# Engineering an antibody Fv against a Coriobacteriia DUF4406 protein

The starting design is an antibody Fv that sits across helices, loops and a strand of a DUF4406 domain-containing protein from Coriobacteriia. All structures and binding changes here are computed predictions, not measurements.

Target: MRVYVAGPVTGRPRRNLAMFEHAAKQLVQAGHVPVVPHRHVPAQAEWHVAMRRCVALLAECDGVCLLPGWRGSRGAQTEYLLAMRLDMDVRELSRWTG

Starting design: VH: EVKLEESGGGLVQPGGSMKLSCAASGFTFSRYFMDWVRQSPEKGLEWVAEIENKANGYAIHYAESVKGRFTVSRDDSKSSVYLQMNSLRAEDTGIYYCSGFLFGYWGQGTLVTVSA VL: QVVLTQSPGIMSASPGEKVTITCSASSSIDAVYWFQQKPGTSPKLWIYSTSNLASGVPARFRGSGSGTSYSLTISRMEAEDAATYYCQQKSDSSTTFGGGTKLEIK

Here is the predicted structure of the unmutated complex.
Amino acid sequence: MRVYVAGPVTGRPRRNLAMFEHAAKQLVQAGHVPVVPHRHVPAQAEWHVAMRRCVALLAECDGVCLLPGWRGSRGAQTEYLLAMRLDMDVRELSRWTG
Amino acid sequence: EVKLEESGGGLVQPGGSMKLSCAASGFTFSRYFMDWVRQSPEKGLEWVAEIENKANGYAIHYAESVKGRFTVSRDDSKSSVYLQMNSLRAEDTGIYYCSGFLFGYWGQGTLVTVSA
Amino acid sequence: QVVLTQSPGIMSASPGEKVTITCSASSSIDAVYWFQQKPGTSPKLWIYSTSNLASGVPARFRGSGSGTSYSLTISRMEAEDAATYYCQQKSDSSTTFGGGTKLEIK
């Protein structure tokens, strides 16, 4: 499946890239195609600009992988809510790999 | 359209038990995380528990104040979430709401009164 | 866990007045939710993810903030805005609410 990776970025060291890339690696090993926002959105983009790009990426995916901290993340909350409205397959990382 | 309806509240003595139900309609219930939230004049709004969706194995999280005494469960075939409350205390008194869609959907609440 | 402190606890405003309600977090968080509650009714989601108005919320409402400091602003108070407003934050382990701000019309 094409799986959008959602989790905290803003205010995290190096924009939490290590956790996103770890998740991407695990998703590949489980036979999925990860979509990582960092690979598609410039680091300096303003939040609303970045979010519009991320929404476009999410809409092309089959599912969402939720990273630790997603419940408190402004971006991940928005992506979760949209994914629910789109009836997407939304799971925490351990449920995509197990 | 979207409806959440709690039931099962009432008067109960300290140490007693009670089971609340929440019936849902108007959305794909099995994909949503569901929550219980309570409200009292003394504490205001207080989150009680969350139960995750089917895809996440129905994982459950409790507030520390209810851990070990309350059990949340769901039945996706009935579009329902439940709260079993045991060893009830006076401080558990309040209006209990079920909620979903990151608290975008709320029921009307059911009153639980724990009083001797 | 993160403690949310709302200020003021109670306030009054005249029609047309600008209103600001604050929500301070005990440690840095990424977002807050705001809820409106009128007597005898359940809470309603009012503002989600800090700044997004929920469906049906009048454009005179605005949410803003970051880090430990968040606010809900009404540009021009109307009588129907009289209610109690709660802020909320979420984490992996818990969800917490502020103590509420009761907004009254003068």

Binder residues are marked HC (heavy chain) or LC (light chain), and all others belong to the target. Numbering is sequential along each chain.

In the middle of the interface, HC Phe101 and HC Leu102 of CDR-H3 rest on the helix spanning target Gln77 to Arg85. HC Arg31 pairs with target Asp87, while HC Asn56 hydrogen-bonds to the strand at Val90 and Glu92. Target Arg71 forms salt bridges with HC Glu50, HC Glu52 and LC Asp92, and CDR-L1 and CDR-L2 gather around target Arg74.

Each trial is compared with the parent sequence, meaning the best design so far. Changes carry forward only where stated.

## Trial 1: HC Ala55Leu

The predicted effect of HC Ala55Leu on binding is an improvement. This CDR-H2 alanine rests against target Arg91, whereas leucine brushes Asp89, Val90, Arg91 and Arg95. Broader coverage of the strand may help, though such light contacts make a weak explanation. The change joins the parent sequence.

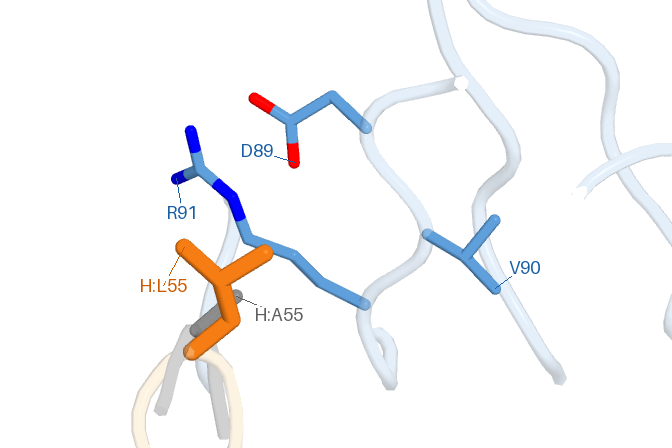
HC Ala55Leu beside target Asp89, Val90 and Arg91, with the old side chain gray, the new one orange and target residues blue. Here and below, any dashes link polar atoms that lie close in one sampled model; the text goes by what most predictions agree on, which may be fewer bonds.

## Trial 2: LC Ser51Leu + LC Asp92Glu

Modelling places LC Ser51Leu + LC Asp92Glu below the parent sequence. Leucine gives up the serine's hydrogen bond to target Arg74, and LC Ser49 loses its backbone bond there too, although other light-chain contacts form. Glutamate preserves the Arg71 salt bridge and Gly69 backbone bond. That makes the CDR-L2 leucine the likelier cause, but neither change is tested alone.

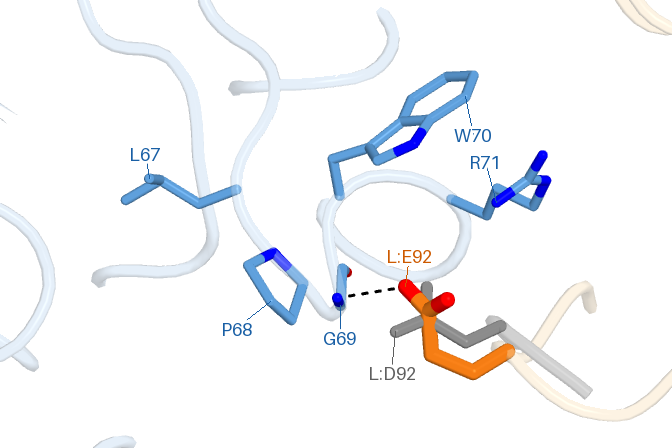
LC Asp92Glu with target Leu67, Pro68, Gly69, Trp70 and Arg71.

## Trial 3: HC Asn56Ser

Predicted binding deteriorates after HC Asn56Ser. Asparagine bonds to the backbone of target Val90 and Glu92 and lies against Arg91 and Arg95, all of which serine only grazes. Serine is probably too short to replace the amide, and a new bond from HC Asn53 to Val90 does not compensate.

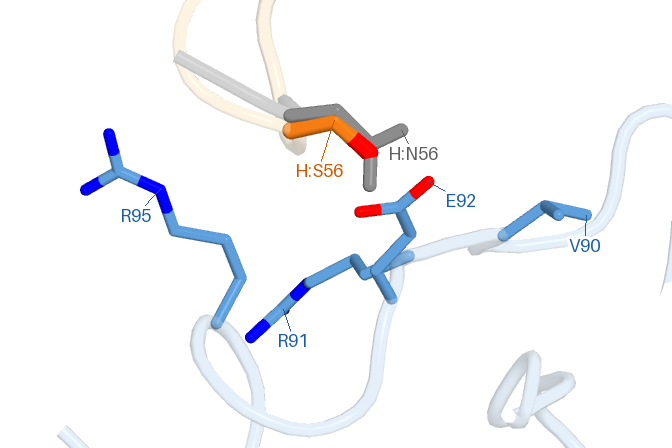
HC Asn56Ser beside target Val90, Arg91, Glu92 and Arg95.

## Trial 4: LC Ser49Trp

Computed affinity decreases following LC Ser49Trp. The CDR-L2 serine hydrogen-bonds to target Arg74 and Gln77. Tryptophan instead lies across Gly72, Ser73 and Arg74, and LC Asp30 loses its hold on that stretch. The indole seems to gain surface at the expense of a polar network.

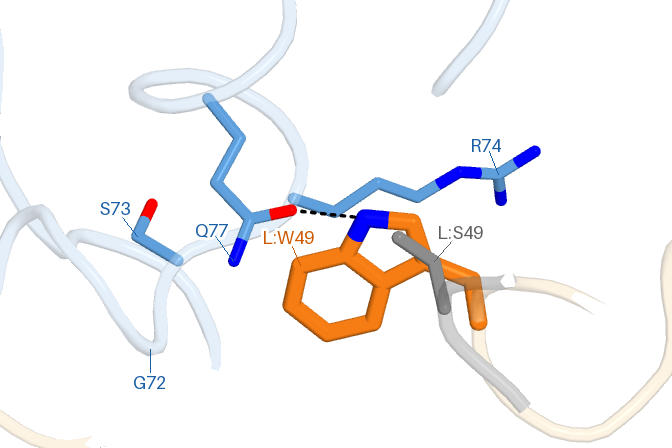
LC Ser49Trp with target Gly72, Ser73, Arg74 and Gln77, the old binder overlaid on the new pose.

## Trial 5: HC Arg31Gly

HC Arg31Gly is expected to bind far more loosely than the parent sequence. The CDR-H1 arginine forms a salt bridge with target Asp87 and a hydrogen bond to the Met88 backbone. Glycine has no side chain to do either, a plausible cause, although the variant cannot be placed reliably.

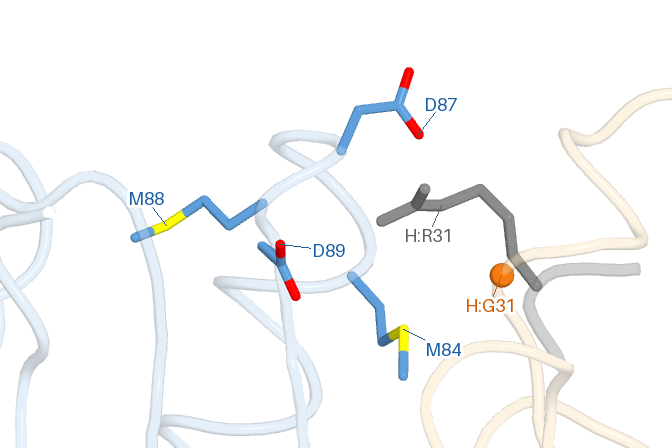
HC Arg31Gly near target Met84, Asp87, Met88 and Asp89.

## Trial 6: LC Asp92Tyr

LC Asp92Tyr brings a large reduction in predicted binding. The CDR-L3 aspartate touches target Pro68, bonds to the Gly69 backbone and pairs with Arg71. No dependable pose emerges for tyrosine, whose ring presumably fits poorly where a compact carboxylate meets the loop.

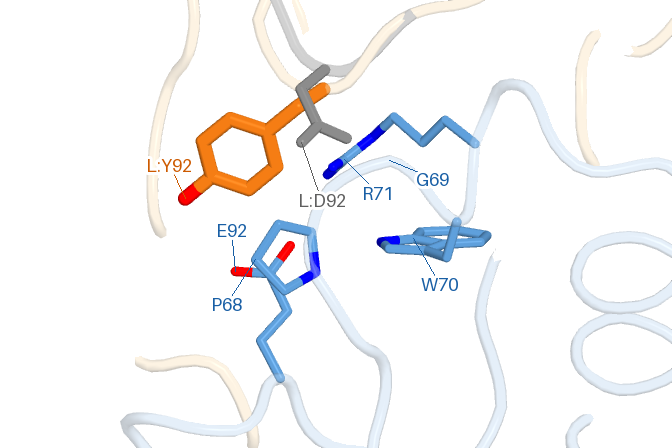
LC Asp92Tyr with target Pro68, Gly69, Trp70, Arg71 and Glu92.

## Trial 7: HC Tyr32Asn

The prediction puts HC Tyr32Asn about level with the parent sequence. Both residues make only glancing contact with target Met84, suggesting that this CDR-H1 ring contributes little here. The tyrosine stays.

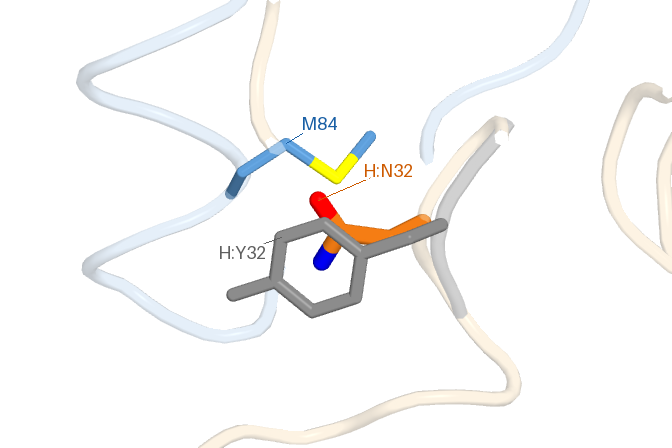
HC Tyr32Asn next to target Met84.

## Trial 8: HC Gly57Phe

Modelled binding weakens after HC Gly57Phe. Glycine hardly reaches target Arg95, while phenylalanine settles against it. Elsewhere, HC Tyr105 gains a bond to Arg85 and LC Asp30 loses its packing against Arg74. These contacts do not clearly explain the decline; CDR-H2 may need glycine's backbone freedom.

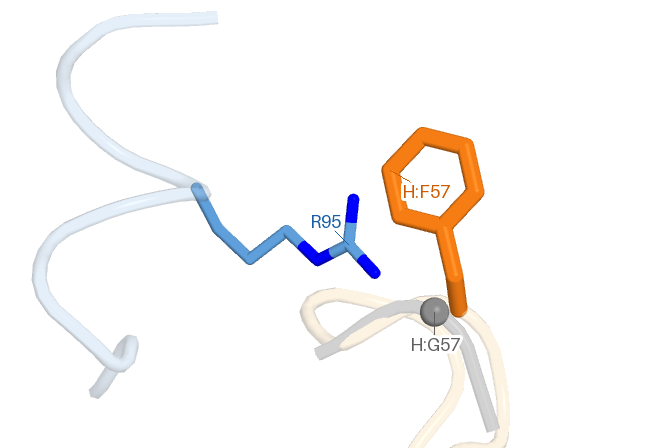
HC Gly57Phe next to target Arg95.

## Trial 9: HC Arg31Tyr + LC Lys90Asp

Predicted affinity falls sharply following HC Arg31Tyr + LC Lys90Asp. Tyrosine removes the charge that pairs with target Asp87, and aspartate replaces a CDR-L3 lysine lying against Arg71. An acid near arginine sounds attractive, but the variant has no trustworthy pose and the two effects cannot be separated.

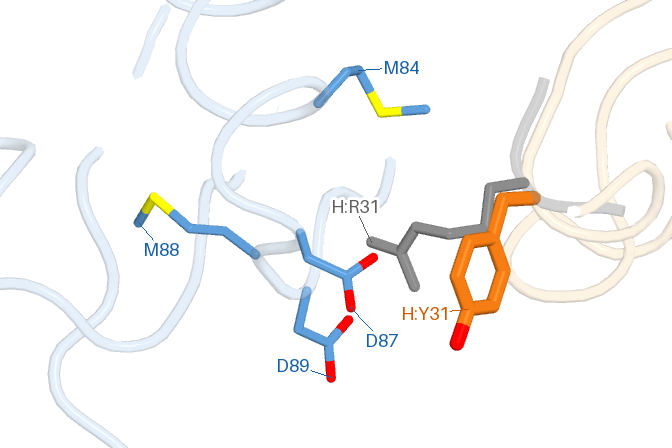
HC Arg31Tyr with target Met84, Asp87, Met88 and Asp89, the variant overlaid on the earlier design's pose.

## Trial 10: LC Lys90Tyr

LC Lys90Tyr is predicted to be a much looser binder than the parent sequence. Lysine runs alongside target Arg71, while tyrosine leaves the binding geometry uncertain. A broad, rigid ring may crowd the space around that arginine.

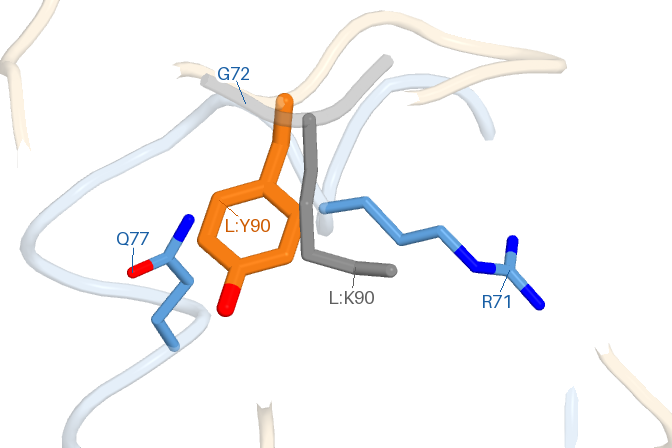
LC Lys90Tyr among target Arg71, Gly72 and Gln77.

## Trial 11: HC Glu52Tyr

The computed effect of HC Glu52Tyr is a reduction in binding. This CDR-H2 glutamate pairs with target Arg71 but also sits near the like-charged Glu92. Tyrosine rests against Glu92 and gives up the salt bridge, while light-chain bonds to Arg74 and Gln77 disappear. New contacts from HC Phe33 and LC Tyr33 apparently do not cover the losses.

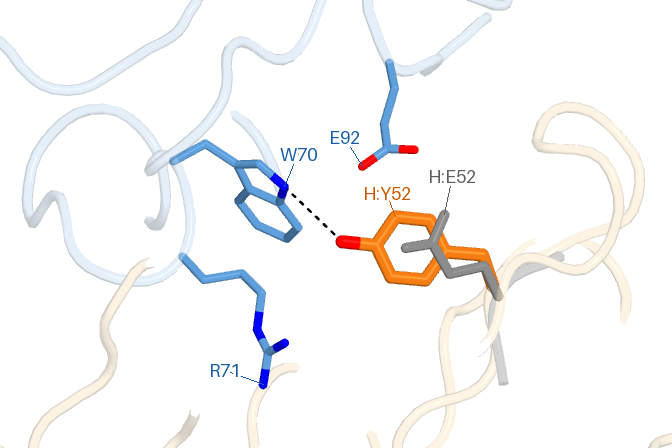
HC Glu52Tyr with target Trp70, Arg71 and Glu92.

## Trial 12: HC Glu52Lys

Modelling ranks HC Glu52Lys far below the parent sequence. Lysine could in principle pair with target Glu92, but it also puts a positive charge where glutamate attracts Arg71. Repulsion is a reasonable guess, with no reliable structure to confirm it.

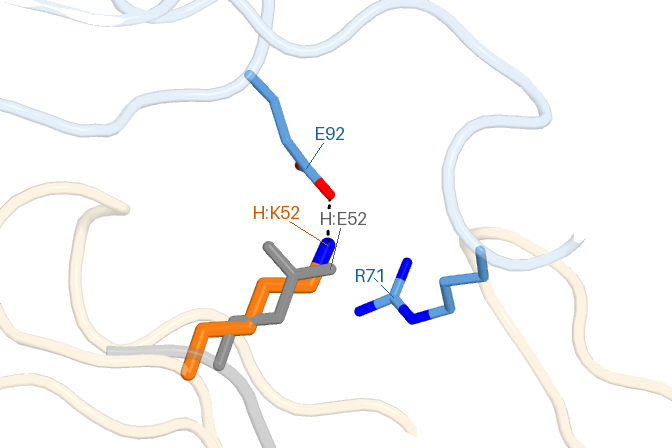
HC Glu52Lys with target Arg71 and Glu92.

## Trial 13: LC Asp92Phe

Predicted binding deteriorates greatly after LC Asp92Phe. A phenyl ring can reproduce neither the hydrogen bond to target Gly69 nor the salt bridge to Arg71, and the pose is unresolved. Together with the tyrosine result, this suggests that the site disfavors aromatic bulk.

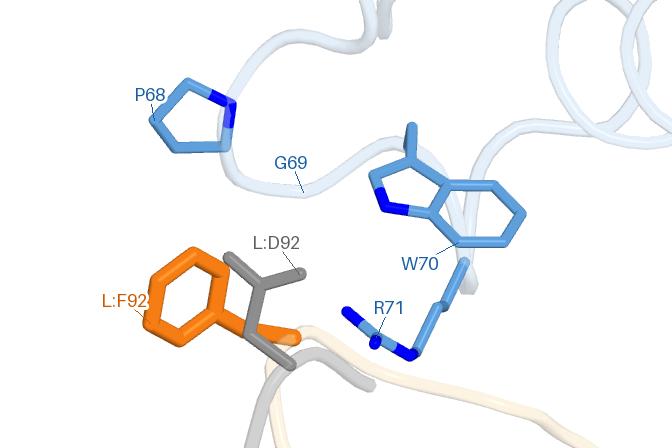
LC Asp92Phe beside target Pro68, Gly69, Trp70 and Arg71.

## Trial 14: HC Glu52His + HC Leu55Ser

Expected affinity drops steeply following HC Glu52His + HC Leu55Ser. Histidine removes an acidic partner of target Arg71, and serine shortens the side chain that skims Asp89 to Arg91. Either could matter, and the complex is too uncertain to say which.

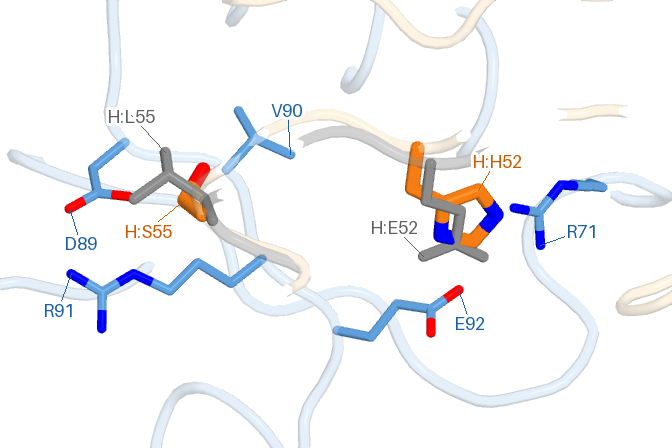
HC Glu52His + HC Leu55Ser with target Arg71, Asp89, Val90, Arg91 and Glu92.

## Trial 15: HC Phe101Tyr + LC Lys90Pro

HC Phe101Tyr + LC Lys90Pro is predicted to bind more tightly than the parent sequence. Tyrosine keeps phenylalanine's packing against target Leu81 and Arg85, adds Met84, and hydrogen-bonds to Arg85 and the Leu81 backbone. Proline maintains contact with Arg71 while removing a positive charge beside it. LC Ser49 also gains a bond to Thr78, though HC Leu102 slips off Leu81.

Both changes make chemical sense, so the credit cannot be assigned to either. Both enter the parent sequence.

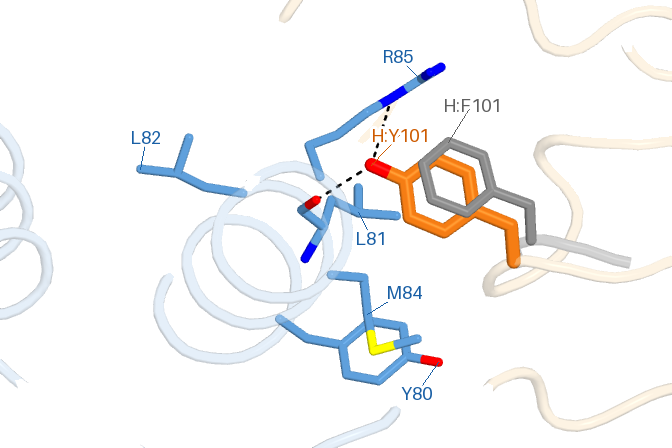
HC Phe101Tyr against target Tyr80, Leu81, Leu82, Met84 and Arg85.

## Trial 16: HC Leu55Val

The modelled effect of HC Leu55Val is a large reduction in binding. Both side chains lightly brush target Arg91 and Arg95, with valine approaching Val90 instead of Asp89. So small a shift does not explain the drop, although valine's beta branching might strain the loop.

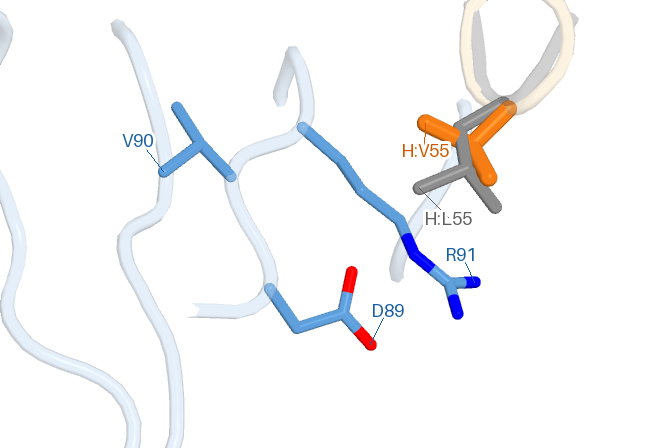
HC Leu55Val near target Asp89, Val90 and Arg91.

## Trial 17: HC Asn56Asp + LC Ser91Thr

The prediction places HC Asn56Asp + LC Ser91Thr far below the parent sequence. Asparagine bonds to the backbone of target Glu92, and aspartate would bring a negative charge near that acid. Threonine adds a methyl group where serine just reaches Arg71. With no settled pose, either remains a possible cause.

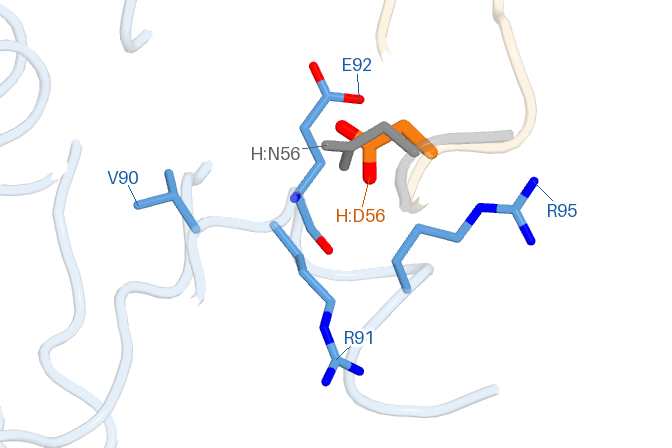
HC Asn56Asp with target Val90, Arg91, Glu92 and Arg95, the variant overlaid on the earlier design's pose.

## Trial 18: HC Glu50Tyr

Predicted binding improves after HC Glu50Tyr. The CDR-H2 glutamate's salt bridge to target Arg71 gives way to tyrosine packing, and HC Glu52 and LC Asp92 lose their bridges too. In exchange, Arg71 pairs with HC Asp35, touches HC Leu102 and bonds to the LC Ser91 backbone. Aromatic rings suit arginine's flat guanidinium group, so the gain may come from a snugger pocket that still supplies a countercharge. The change is kept.

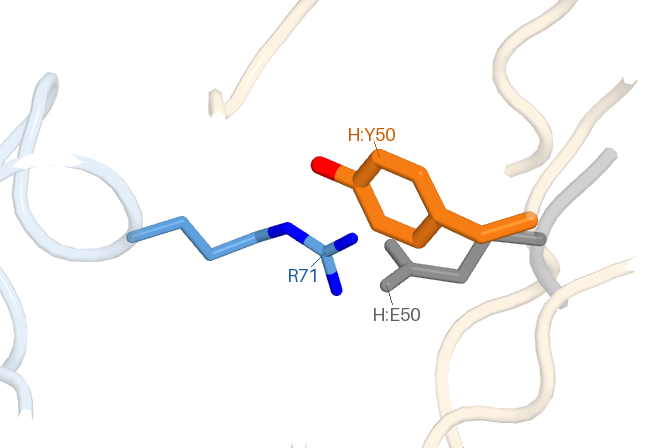
HC Glu50Tyr beside target Arg71.

## The resulting design

The best design carries HC Glu50Tyr + HC Ala55Leu + HC Phe101Tyr + LC Lys90Pro. It is predicted to bind far better than the start, with a confidently modelled interface.

Final design: VH: EVKLEESGGGLVQPGGSMKLSCAASGFTFSRYFMDWVRQSPEKGLEWVAYIENKLNGYAIHYAESVKGRFTVSRDDSKSSVYLQMNSLRAEDTGIYYCSGYLFGYWGQGTLVTVSA VL: QVVLTQSPGIMSASPGEKVTITCSASSSIDAVYWFQQKPGTSPKLWIYSTSNLASGVPARFRGSGSGTSYSLTISRMEAEDAATYYCQQPSDSSTTFGGGTKLEIK

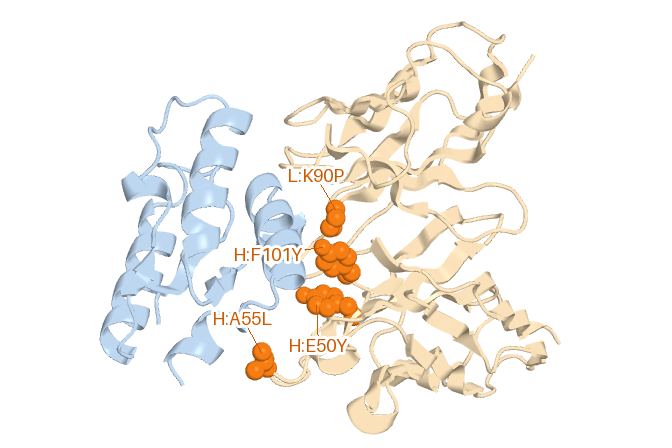
The whole final complex, with the target pale blue, the binder pale orange and side chains that differ from the start as orange spheres.

## What this target wants from a binder

The predictions favor surrounding target Arg71 with both packing and negative charge, here from HC Tyr50 and HC Asp35. Nearby, they prefer aspartate to aromatics at LC 92, where it bonds to the target backbone. Glutamate beats the replacements tried at HC 52, though those comparisons all precede the loss of its salt bridge. On the helix bearing Leu81, Met84 and Arg85, they favor a hydrogen-bonding aromatic, HC Tyr101, tested only together with LC Pro90.

Around this core, the preferred side chains are arginine at HC 31 for target Asp87, a neutral amide at HC 56 for the strand backbone, and leucine at HC 55. Small hydroxyl residues at LC 49 and probably LC 51 suit the Arg74 region, while HC 32 tolerates asparagine.

The predictions argue against aromatic bulk at LC 49, LC 90, LC 92, HC 52 and HC 57, positive charge at HC 52, valine at HC 55, and shortening the polar anchors at HC 31 and HC 56.